# Mutating a minibinder against an OmpR/PhoB-type domain

Target, an OmpR/PhoB-type domain-containing protein from Hyphomicrobiales: MTLRDDLIAKLEAENDELRARCRALEEVLGFTFEAPPQFGFTRNETVIFGLLLKQKLVMRTSMMDALYLHKQDEAQIKIVDVWVCKMRRKLRPYGIAIQTQWGQGYFLPPASKAIAQGLLDDARAA

Starting minibinder, 64 residues: DEIERLTREMLERRAQPRDIFREADEVDLGDEDGVERIADRADRVFDEYRDLYARYIAARAAAQ

The predicted pose of the binder on its target:
Amino acid sequence: MTLRDDLIAKLEAENDELRARCRALEEVLGFTFEAPPQFGFTRNETVIFGLLLKQKLVMRTSMMDALYLHKQDEAQIKIVDVWVCKMRRKLRPYGIAIQTQWGQGYFLPPASKAIAQGLLDDARAA
Amino acid sequence: DEIERLTREMLERRAQPRDIFREADEVDLGDEDGVERIADRADRVFDEYRDLYARYIAARAAAQ
Repeated sequence: MTLRDDLIAKLEAENDELRARCRALEEVLGFTFEAPPQFGFTRNETVIFGLLLKQKLVMRTSMMDALYLHKQDEAQIKIVDVWVCKMRRKLRPYGIAIQTQWGQGYFLPPASKAIAQGLLDDARAA
Repeated sequence: DEIERLTREMLERRAQPRDIFREADEVDLGDEDGVERIADRADRVFDEYRDLYARYIAARAAAQ
């Protein structure tokens, strides 16, 4: 048995786990979720936004788990804060605020959810 | 061939996020330009890996 074969087997097992997590996330988000196109969100930002719309509070670890990357270290969680920071800039013109729940994660206040839902309804009508 | 080539590329790209994670750990979130650069790099790296994974799965399905 070669080192290469062992690494391939590990990669395949990790990819199977990620695929199962992706399928579960797609069911939570209702599959086919698309953010309003004027936000200009990337795929990762779209996933984060979908979670924020569906849940009252989204833990930082839940955001990281949803983004397909194999969990490695606690330092990886900080990249979620960077993505949220970028999303805040994109959402600012629309009056949508992502709020921080200190020590835990992030949420959209009800007023922000209402604005976002209205923009989603408008995008579907177009 | 194509499956082996994609597997090799996936293994190489799996190691790339360490520099991005270290930079994110050190960034000042008030530095909007720094945040933008790190987020853009992370988005590219994550998207490229997921696209490789999708191509790998498609190649395996076609071979079966």

The site is mostly helical. It offers a hydrophobic surface around target Met64, Tyr68, Ile79, Val82 and Trp83, along with polar Thr42 and Asn44 and basic Arg43, Lys78, Lys86 and Arg89. The binder meets it with two helices joined by a loop.

All structures and binding changes here are computational predictions, not observations. Each round mutates the baseline, meaning the best binder so far.

## Round 1: R50Q

Binder Arg50, on helix 2, hydrogen-bonds to target Asn44 and the Leu67 backbone, rests against Tyr68 and lies near the like-charged Arg43. Predicted affinity flag for R50Q: DOWN.

The variant cannot be placed reliably on the target, so contacts offer no explanation. The starting design remains the baseline.

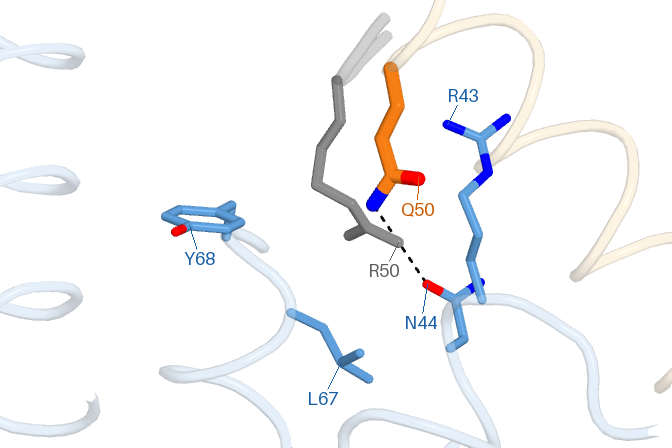
R50Q beside target Arg43, Asn44, Leu67 and Tyr68, with the old side chain gray, the new one orange and target residues blue. Here and below, any dashes link polar atoms that lie close in one sampled model; the text goes by what most predictions agree on, which may be fewer bonds.

## Round 2: F21Q, D25W, Y56H

On binder helix 1, Phe21 lies against target Gln76 and Ile79, and Asp25 makes a backbone hydrogen bond to target Lys78. On helix 2, Tyr56 hydrogen-bonds to target Glu12. With these mutations together, predicted binding gets better.

Gln21 keeps the same partners, Trp25 meets target Ala75, and His56 has no stable contact. The binder shifts: its Tyr49 gains target His70, while helix 1 gives up contacts with target Leu11 and Glu14. No single mutation can take the credit, and all three carry forward.

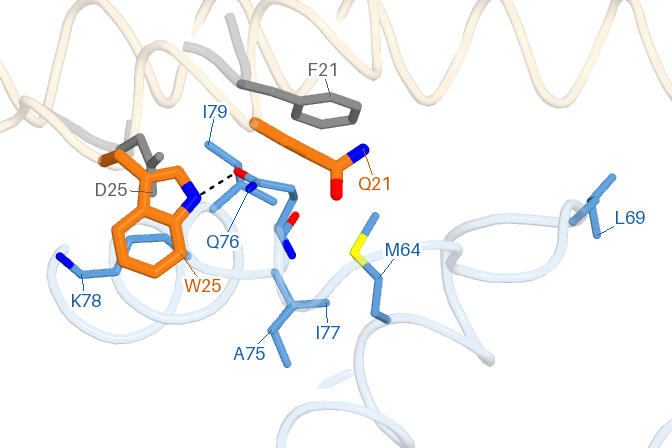
F21Q and D25W near target Ala75, Gln76, Lys78 and Ile79.

## Round 3: V27L

Val27, in the binder loop, has no lasting contact with the target. Next to the baseline, the V27L variant is predicted to bind worse.

Leu27 only grazes target Lys78 and Val82, and the binder moves. The extra bulk may disturb the fit while burying little surface. Val27 stays.

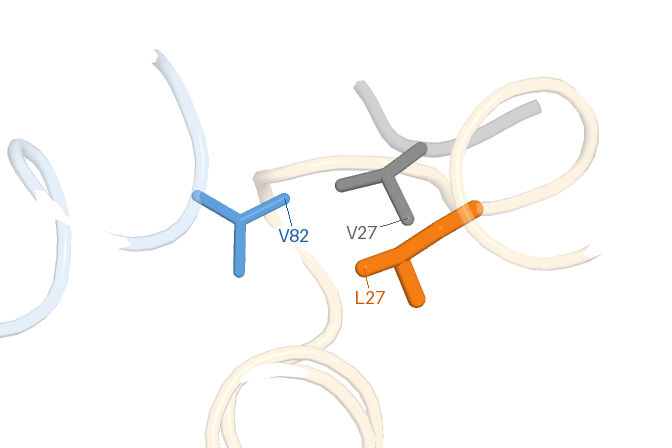
V27L beside target Val82.

## Round 4: I20Y, W25Y, D43I

Binder Ile20 touches target Ile79, and binder Trp25 touches target Ala75. Asp43, on helix 2, hydrogen-bonds to target Thr42, Asn44 and Trp83, close to Glu45. Predicted affinity flag for the trio: sharply DOWN.

No dependable binding arrangement emerges. An isoleucine side chain cannot replace the hydrogen bonds of Asp43, a plausible cause, though either tyrosine could contribute. None is kept.

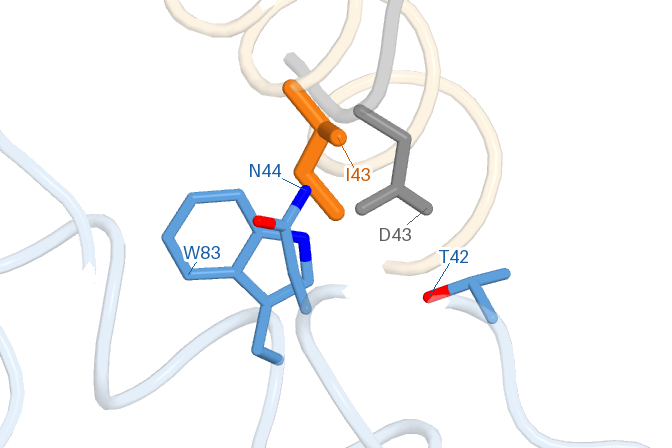
D43I near target Thr42, Asn44 and Trp83, with the variant overlaid on the earlier design's pose.

## Round 5: E36D

Glu36, on binder helix 2, forms salt bridges with target Lys86 and Arg89. When it comes to E36D, modelled binding improves.

Asp36 retains only the bridge to Arg89. The shorter acid may hold its charge in place with less flexibility to lose, but the contacts alone do not explain the gain. E36D joins the baseline.

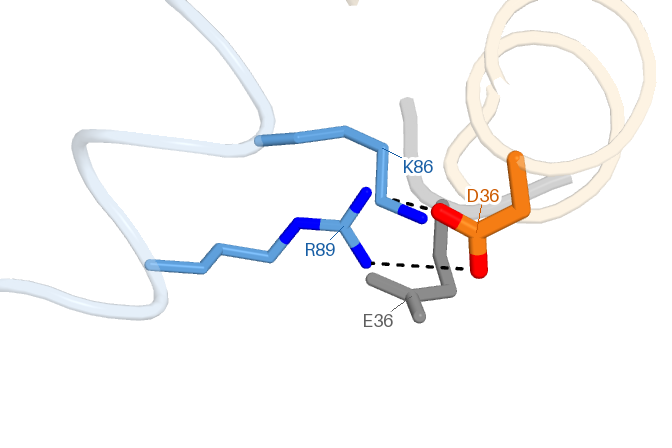
E36D with target Lys86 and Arg89.

## Round 6: R50Y

Binder Arg50 still hydrogen-bonds to target Asn44 and the Leu67 backbone near Arg43, and now leans on Leu69. Compared with the baseline, R50Y is expected to bind more weakly.

Tyr50 lies against target Arg43 without those hydrogen bonds. The binder shifts, regaining a salt bridge to target Glu14 but losing packing at Ala75 and Gln76. A rigid ring probably cannot reach the same polar partners. The mutation is dropped.

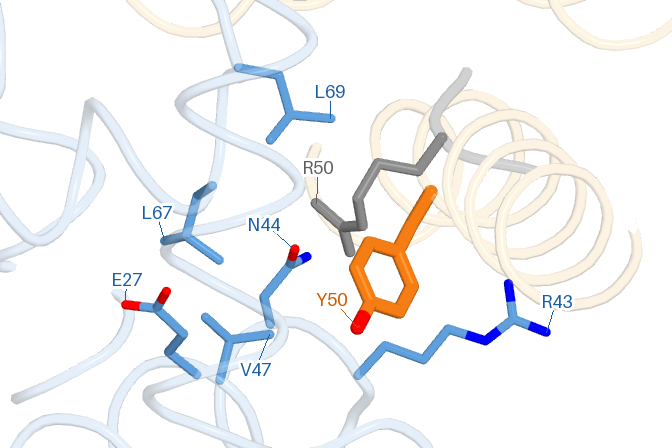
R50Y among target Arg43, Asn44, Leu67 and Leu69.

## Round 7: D36E, D51E, Y53E

Along binder helix 2, Asp36 pairs with target Arg89, Asp51 pairs with target Arg43, and Tyr53 covers target Leu69. Computed affinity flag for this set: far DOWN.

The variant's placement is too uncertain to read. D36E undoes the gain of round 5, and Y53E puts a charge where a ring met a hydrophobic side chain, so both may contribute. The baseline stands.

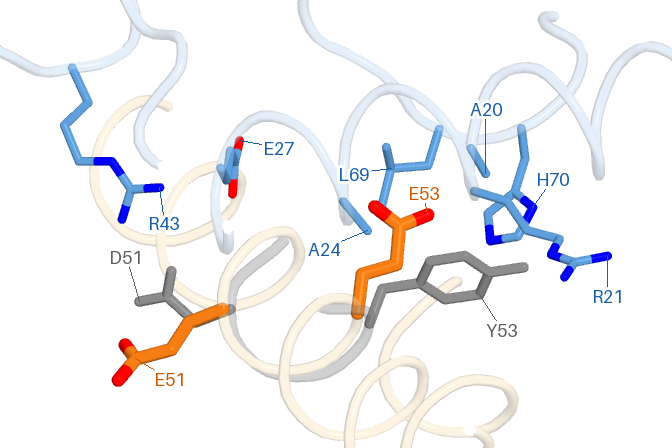
Y53E and D51E near target Arg21, Arg43 and Leu69, with the variant overlaid on the earlier design's pose.

## Round 8: R14E

Arg14, on binder helix 1, rests against target His70. With the R14E charge reversal, predicted binding stays about where it was.

Glu14 just brushes target Tyr68, and binder Ile20 and Ile38 lose their packing against target Ile79 and Val82. Charge at this position seems to matter little. Arg14 is retained.

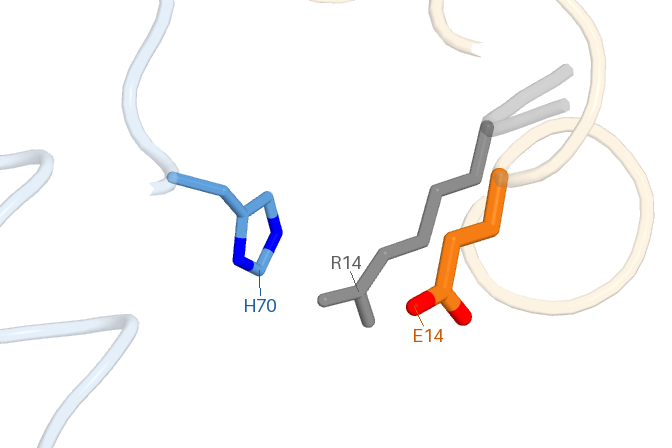
R14E beside target His70.

## Round 9: A42R

Ala42, on binder helix 2, nestles against target Ile79 and Trp83. Next to the baseline, the A42R variant is predicted to bind far worse.

No trustworthy complex results. A long, charged side chain most likely cannot fit where a methyl group meets the hydrophobic surface. Ala42 stays.

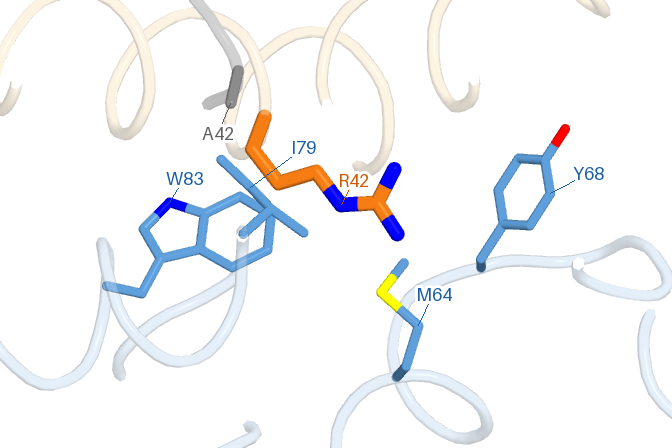
A42R among target Met64, Tyr68, Ile79 and Trp83, with the variant overlaid on the earlier design's pose.

## Round 10: P17I

Pro17, in binder helix 1, contacts target Tyr68. Predicted affinity flag for P17I: strongly UP.

Ile17 has the same partner, so no new contact accounts for so large a gain. Isoleucine may cover the aromatic ring better, and replacing proline restores a backbone NH that could steady the helix. P17I carries forward.

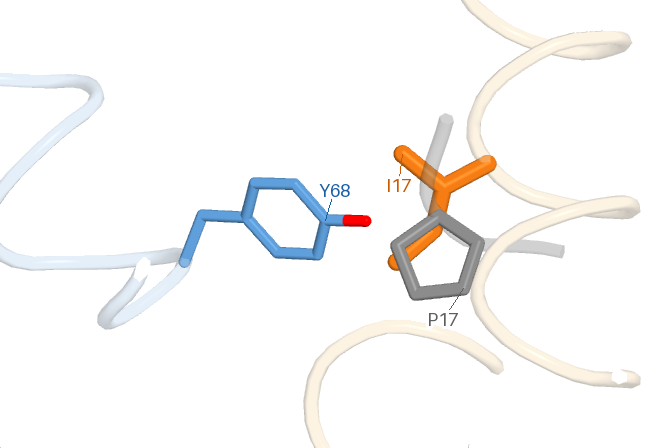
P17I beside target Tyr68.

## Round 11: W25D, D43S, D47N

Binder Trp25 now hydrogen-bonds to the target Ala75 backbone and lies along Lys78. Binder Asp43 bonds to target Thr42, Asn44 and Trp83, while binder Asp47 touches target Arg43. For this combination, modelled binding gets worse.

Ser43 keeps only the hydrogen bond to Trp83, and Asp25 and Asn47 scarcely reach the target. New hydrogen bonds elsewhere, to target Lys78 and Trp83, apparently do not compensate. The thinner polar network may be responsible, but no mutation is isolated. All are dropped.

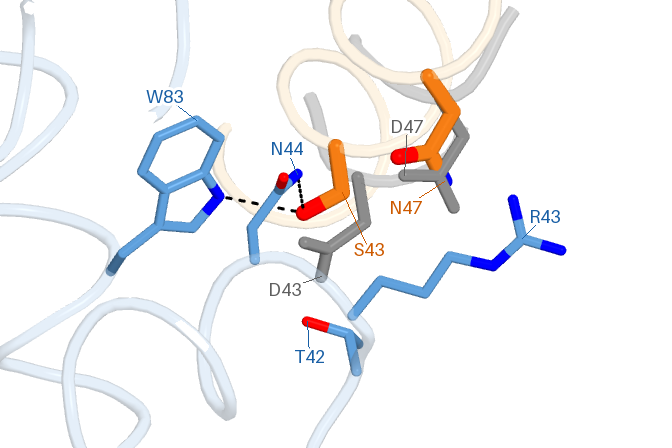
D43S and D47N with target Thr42, Arg43, Asn44 and Trp83.

## Round 12: E32K

Glu32, early in binder helix 2, lies against target Arg89 and forms a salt bridge with it. The E32K variant is predicted to bind about as well as the baseline.

Lys32 keeps the packing despite facing a like charge, which suggests that this bridge contributes little. Glu32 remains.

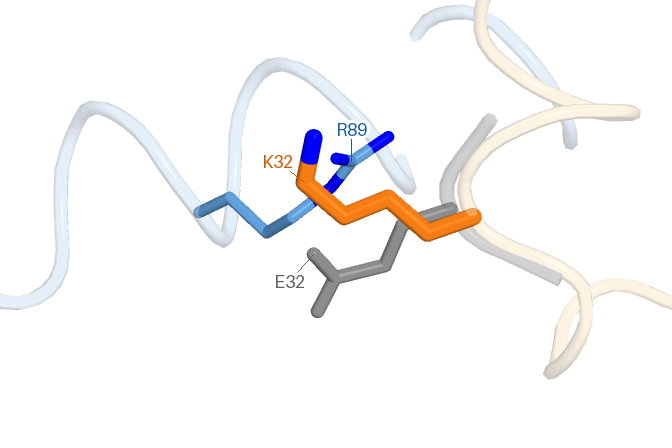
E32K beside target Arg89.

## Round 13: I57V

Ile57, late in binder helix 2, touches target Arg21. Predicted affinity flag for I57V: essentially FLAT.

The smaller valine makes no persistent contact, so this packing looks dispensable. The baseline keeps Ile57.

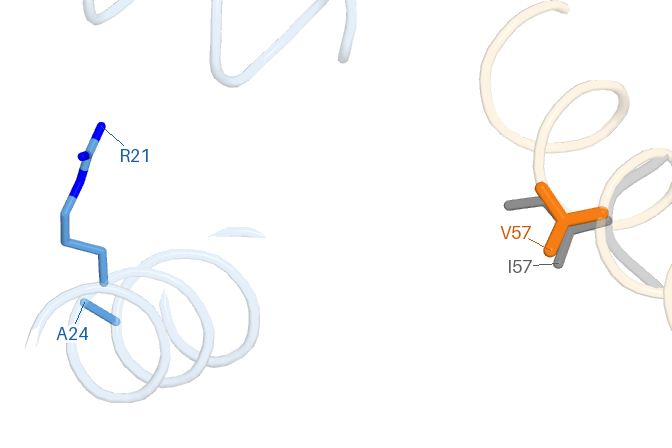
I57V near target Arg21 and Ala24.

## Round 14: E32D

This mutation shortens binder Glu32, which packs and pairs with target Arg89. As for E32D, computed binding hardly moves.

Asp32 still touches Arg89 but loses the salt bridge. As with lysine, the bridge appears optional, perhaps because binder Asp36 also engages that arginine. Glu32 stays.

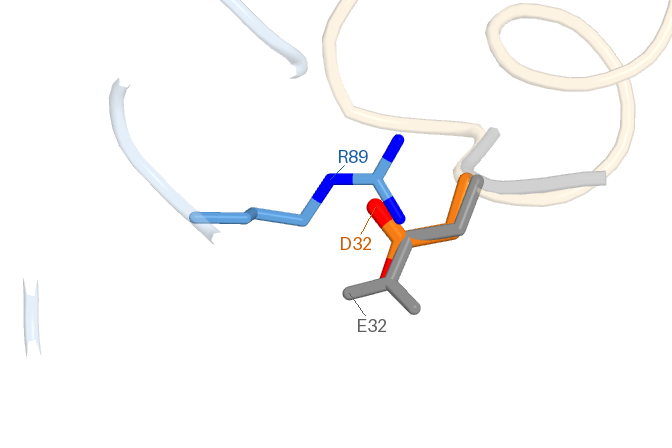
E32D beside target Arg89.

## Round 15: R50Q

In the present baseline, binder Arg50 forms a salt bridge with target Glu27, hydrogen-bonds to Asn44 and the Leu67 backbone, and touches Leu69. Next to this baseline, the R50Q variant is predicted to bind better.

Gln50 gives up Glu27, keeps the other contacts and adds a hydrogen bond to target Arg43. Binder Asp47 gains a salt bridge and a backbone hydrogen bond with that arginine, and binder Tyr49 bonds to the target Tyr68 backbone. A neutral amide plausibly lets Arg43 settle closer.

The same mutation lost in round 1, so its benefit seems to depend on the mutations adopted since. R50Q is kept.

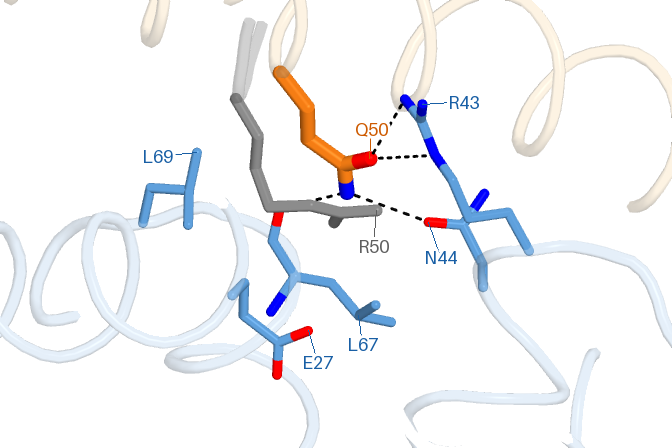
R50Q among target Glu27, Arg43, Asn44, Leu67 and Leu69.

## Round 16: F46V

Phe46, on binder helix 2, sits among target Met64, Leu67, Tyr68 and Trp83. Modelled affinity flag for F46V: DOWN.

Val46 reaches only Trp83. The binder shifts, gaining contacts with target Arg4 and Leu11 while its own Arg14 and Ile17 leave target Tyr68. Valine is probably too small to span this hydrophobic patch. Phe46 stays.

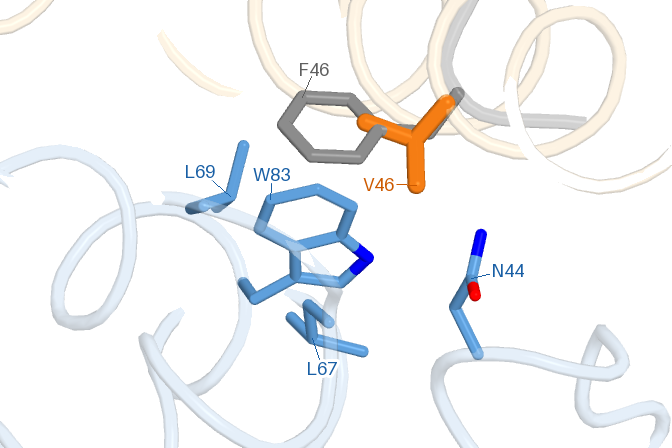
F46V near target Asn44, Leu67, Leu69 and Trp83, with the old binder overlaid on the new pose.

## Round 17: Q21I

Gln21, on binder helix 1, only skims target Met64, Gln72, Ile77 and Ile79. When it comes to Q21I, predicted binding weakens.

Ile21 settles against Met64 and binder Ile38 gains target Ile79, but binder Leu29 loses target Cys85. These exchanges do not clearly explain the decline. Gln21 is retained.

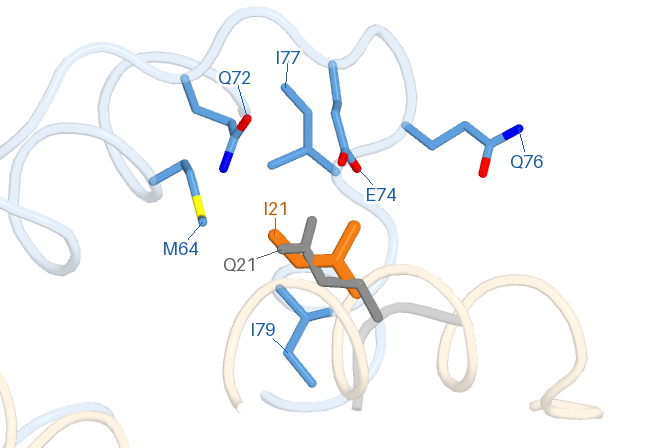
Q21I among target Met64, Gln72, Ile77 and Ile79.

## Round 18: Y49L

Tyr49, on binder helix 2, lies against target Tyr68 and hydrogen-bonds to its backbone. Against the baseline, the Y49L variant is expected to bind worse.

Leu49 preserves the packing but not the hydrogen bond. Contacts around target Ile79 rearrange, and binder Asp47 loses part of its hold on target Arg43. The tyrosine may help align this stretch of helix, and it stays.

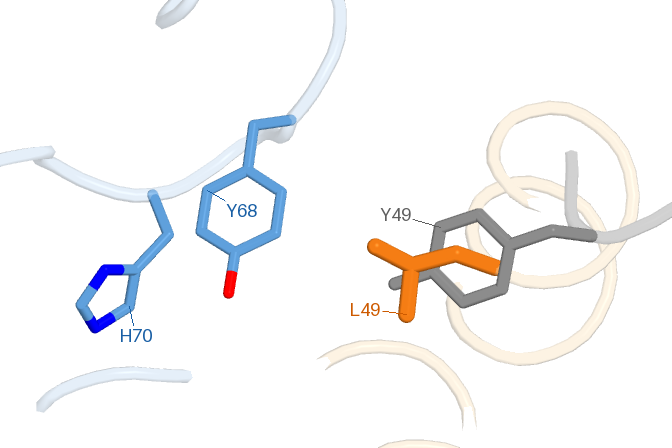
Y49L with target Tyr68 and His70.

## Round 19: L29E, Y49F, Y53F

Leu29, in the binder loop, covers target Lys78, Val82 and Cys85. Binder Tyr49 and Tyr53 touch target Tyr68 and Leu69, respectively, and hydrogen-bond to their backbones. Tyr53 also meets target Arg21. Predicted affinity flag for the set: steeply DOWN.

Glu29 trades its packing for a salt bridge to Lys78. The phenylalanines still touch Tyr68 and Leu69 but, lacking hydroxyls, lose the hydrogen bonds. Both kinds of loss could matter, and their shares cannot be separated. None is kept.

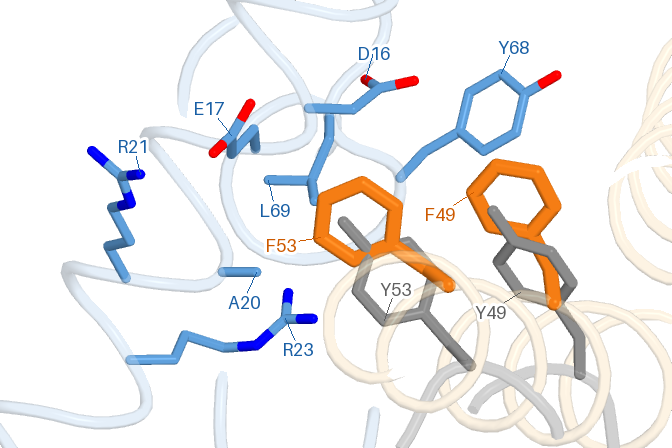
Y53F and Y49F near target Arg21, Tyr68 and Leu69.

## The resulting design

The best design is the baseline set in round 15, carrying P17I, F21Q, D25W, E36D, R50Q and Y56H. It is predicted to bind far better than the start, and its interface is modelled with confidence.

Final sequence: DEIERLTREMLERRAQIRDIQREAWEVDLGDEDGVDRIADRADRVFDEYQDLYARHIAARAAAQ

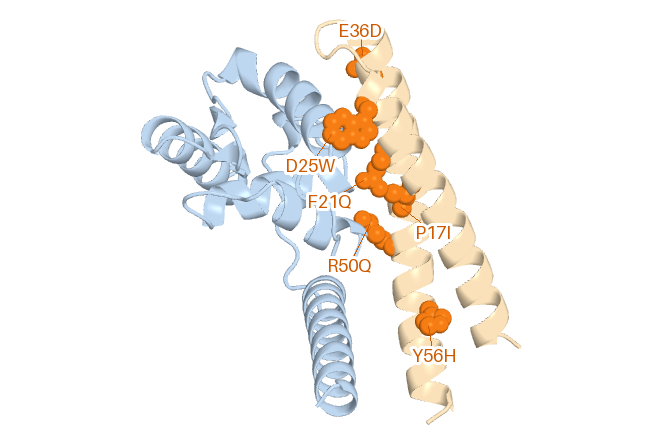
The whole final complex, with the target pale blue, the binder pale orange and side chains that differ from the start as orange spheres.

## What this target wants from a binder

The predictions favor a hydrophobic center with closely matched side-chain sizes. On the binder, that means small Ala42 against target Ile79 and Trp83, aromatic Phe46 across target Met64, Leu67, Tyr68 and Trp83, and isoleucine rather than proline at position 17 against target Tyr68. Binder Leu29 extends this surface to target Val82 and Cys85, though it is only changed alongside other residues.

Around that center, they favor hydrogen bonds. Binder Tyr49 reaches the target Tyr68 backbone, and binder Gln50 links target Arg43, Asn44 and Leu67, a benefit seen only in the later background. Evidence from combined mutations also supports keeping binder Asp43 against target Thr42, Asn44 and Trp83, and binder Tyr53 against the target Leu69 backbone.

Binder acids at positions 36, 40, 47 and 51 complement target Arg89, Lys86 and Arg43, with aspartate preferred to glutamate at 36. Binder positions 14, 32 and 57 tolerate the substitutions tried.

The predictions disfavor a bulky charged residue at binder position 42, smaller aliphatic replacements for the rings at 46 and 49, and tyrosine at 50. Added hydrophobicity is no general remedy either, since leucine at 27 and isoleucine at 21 both lower predicted binding.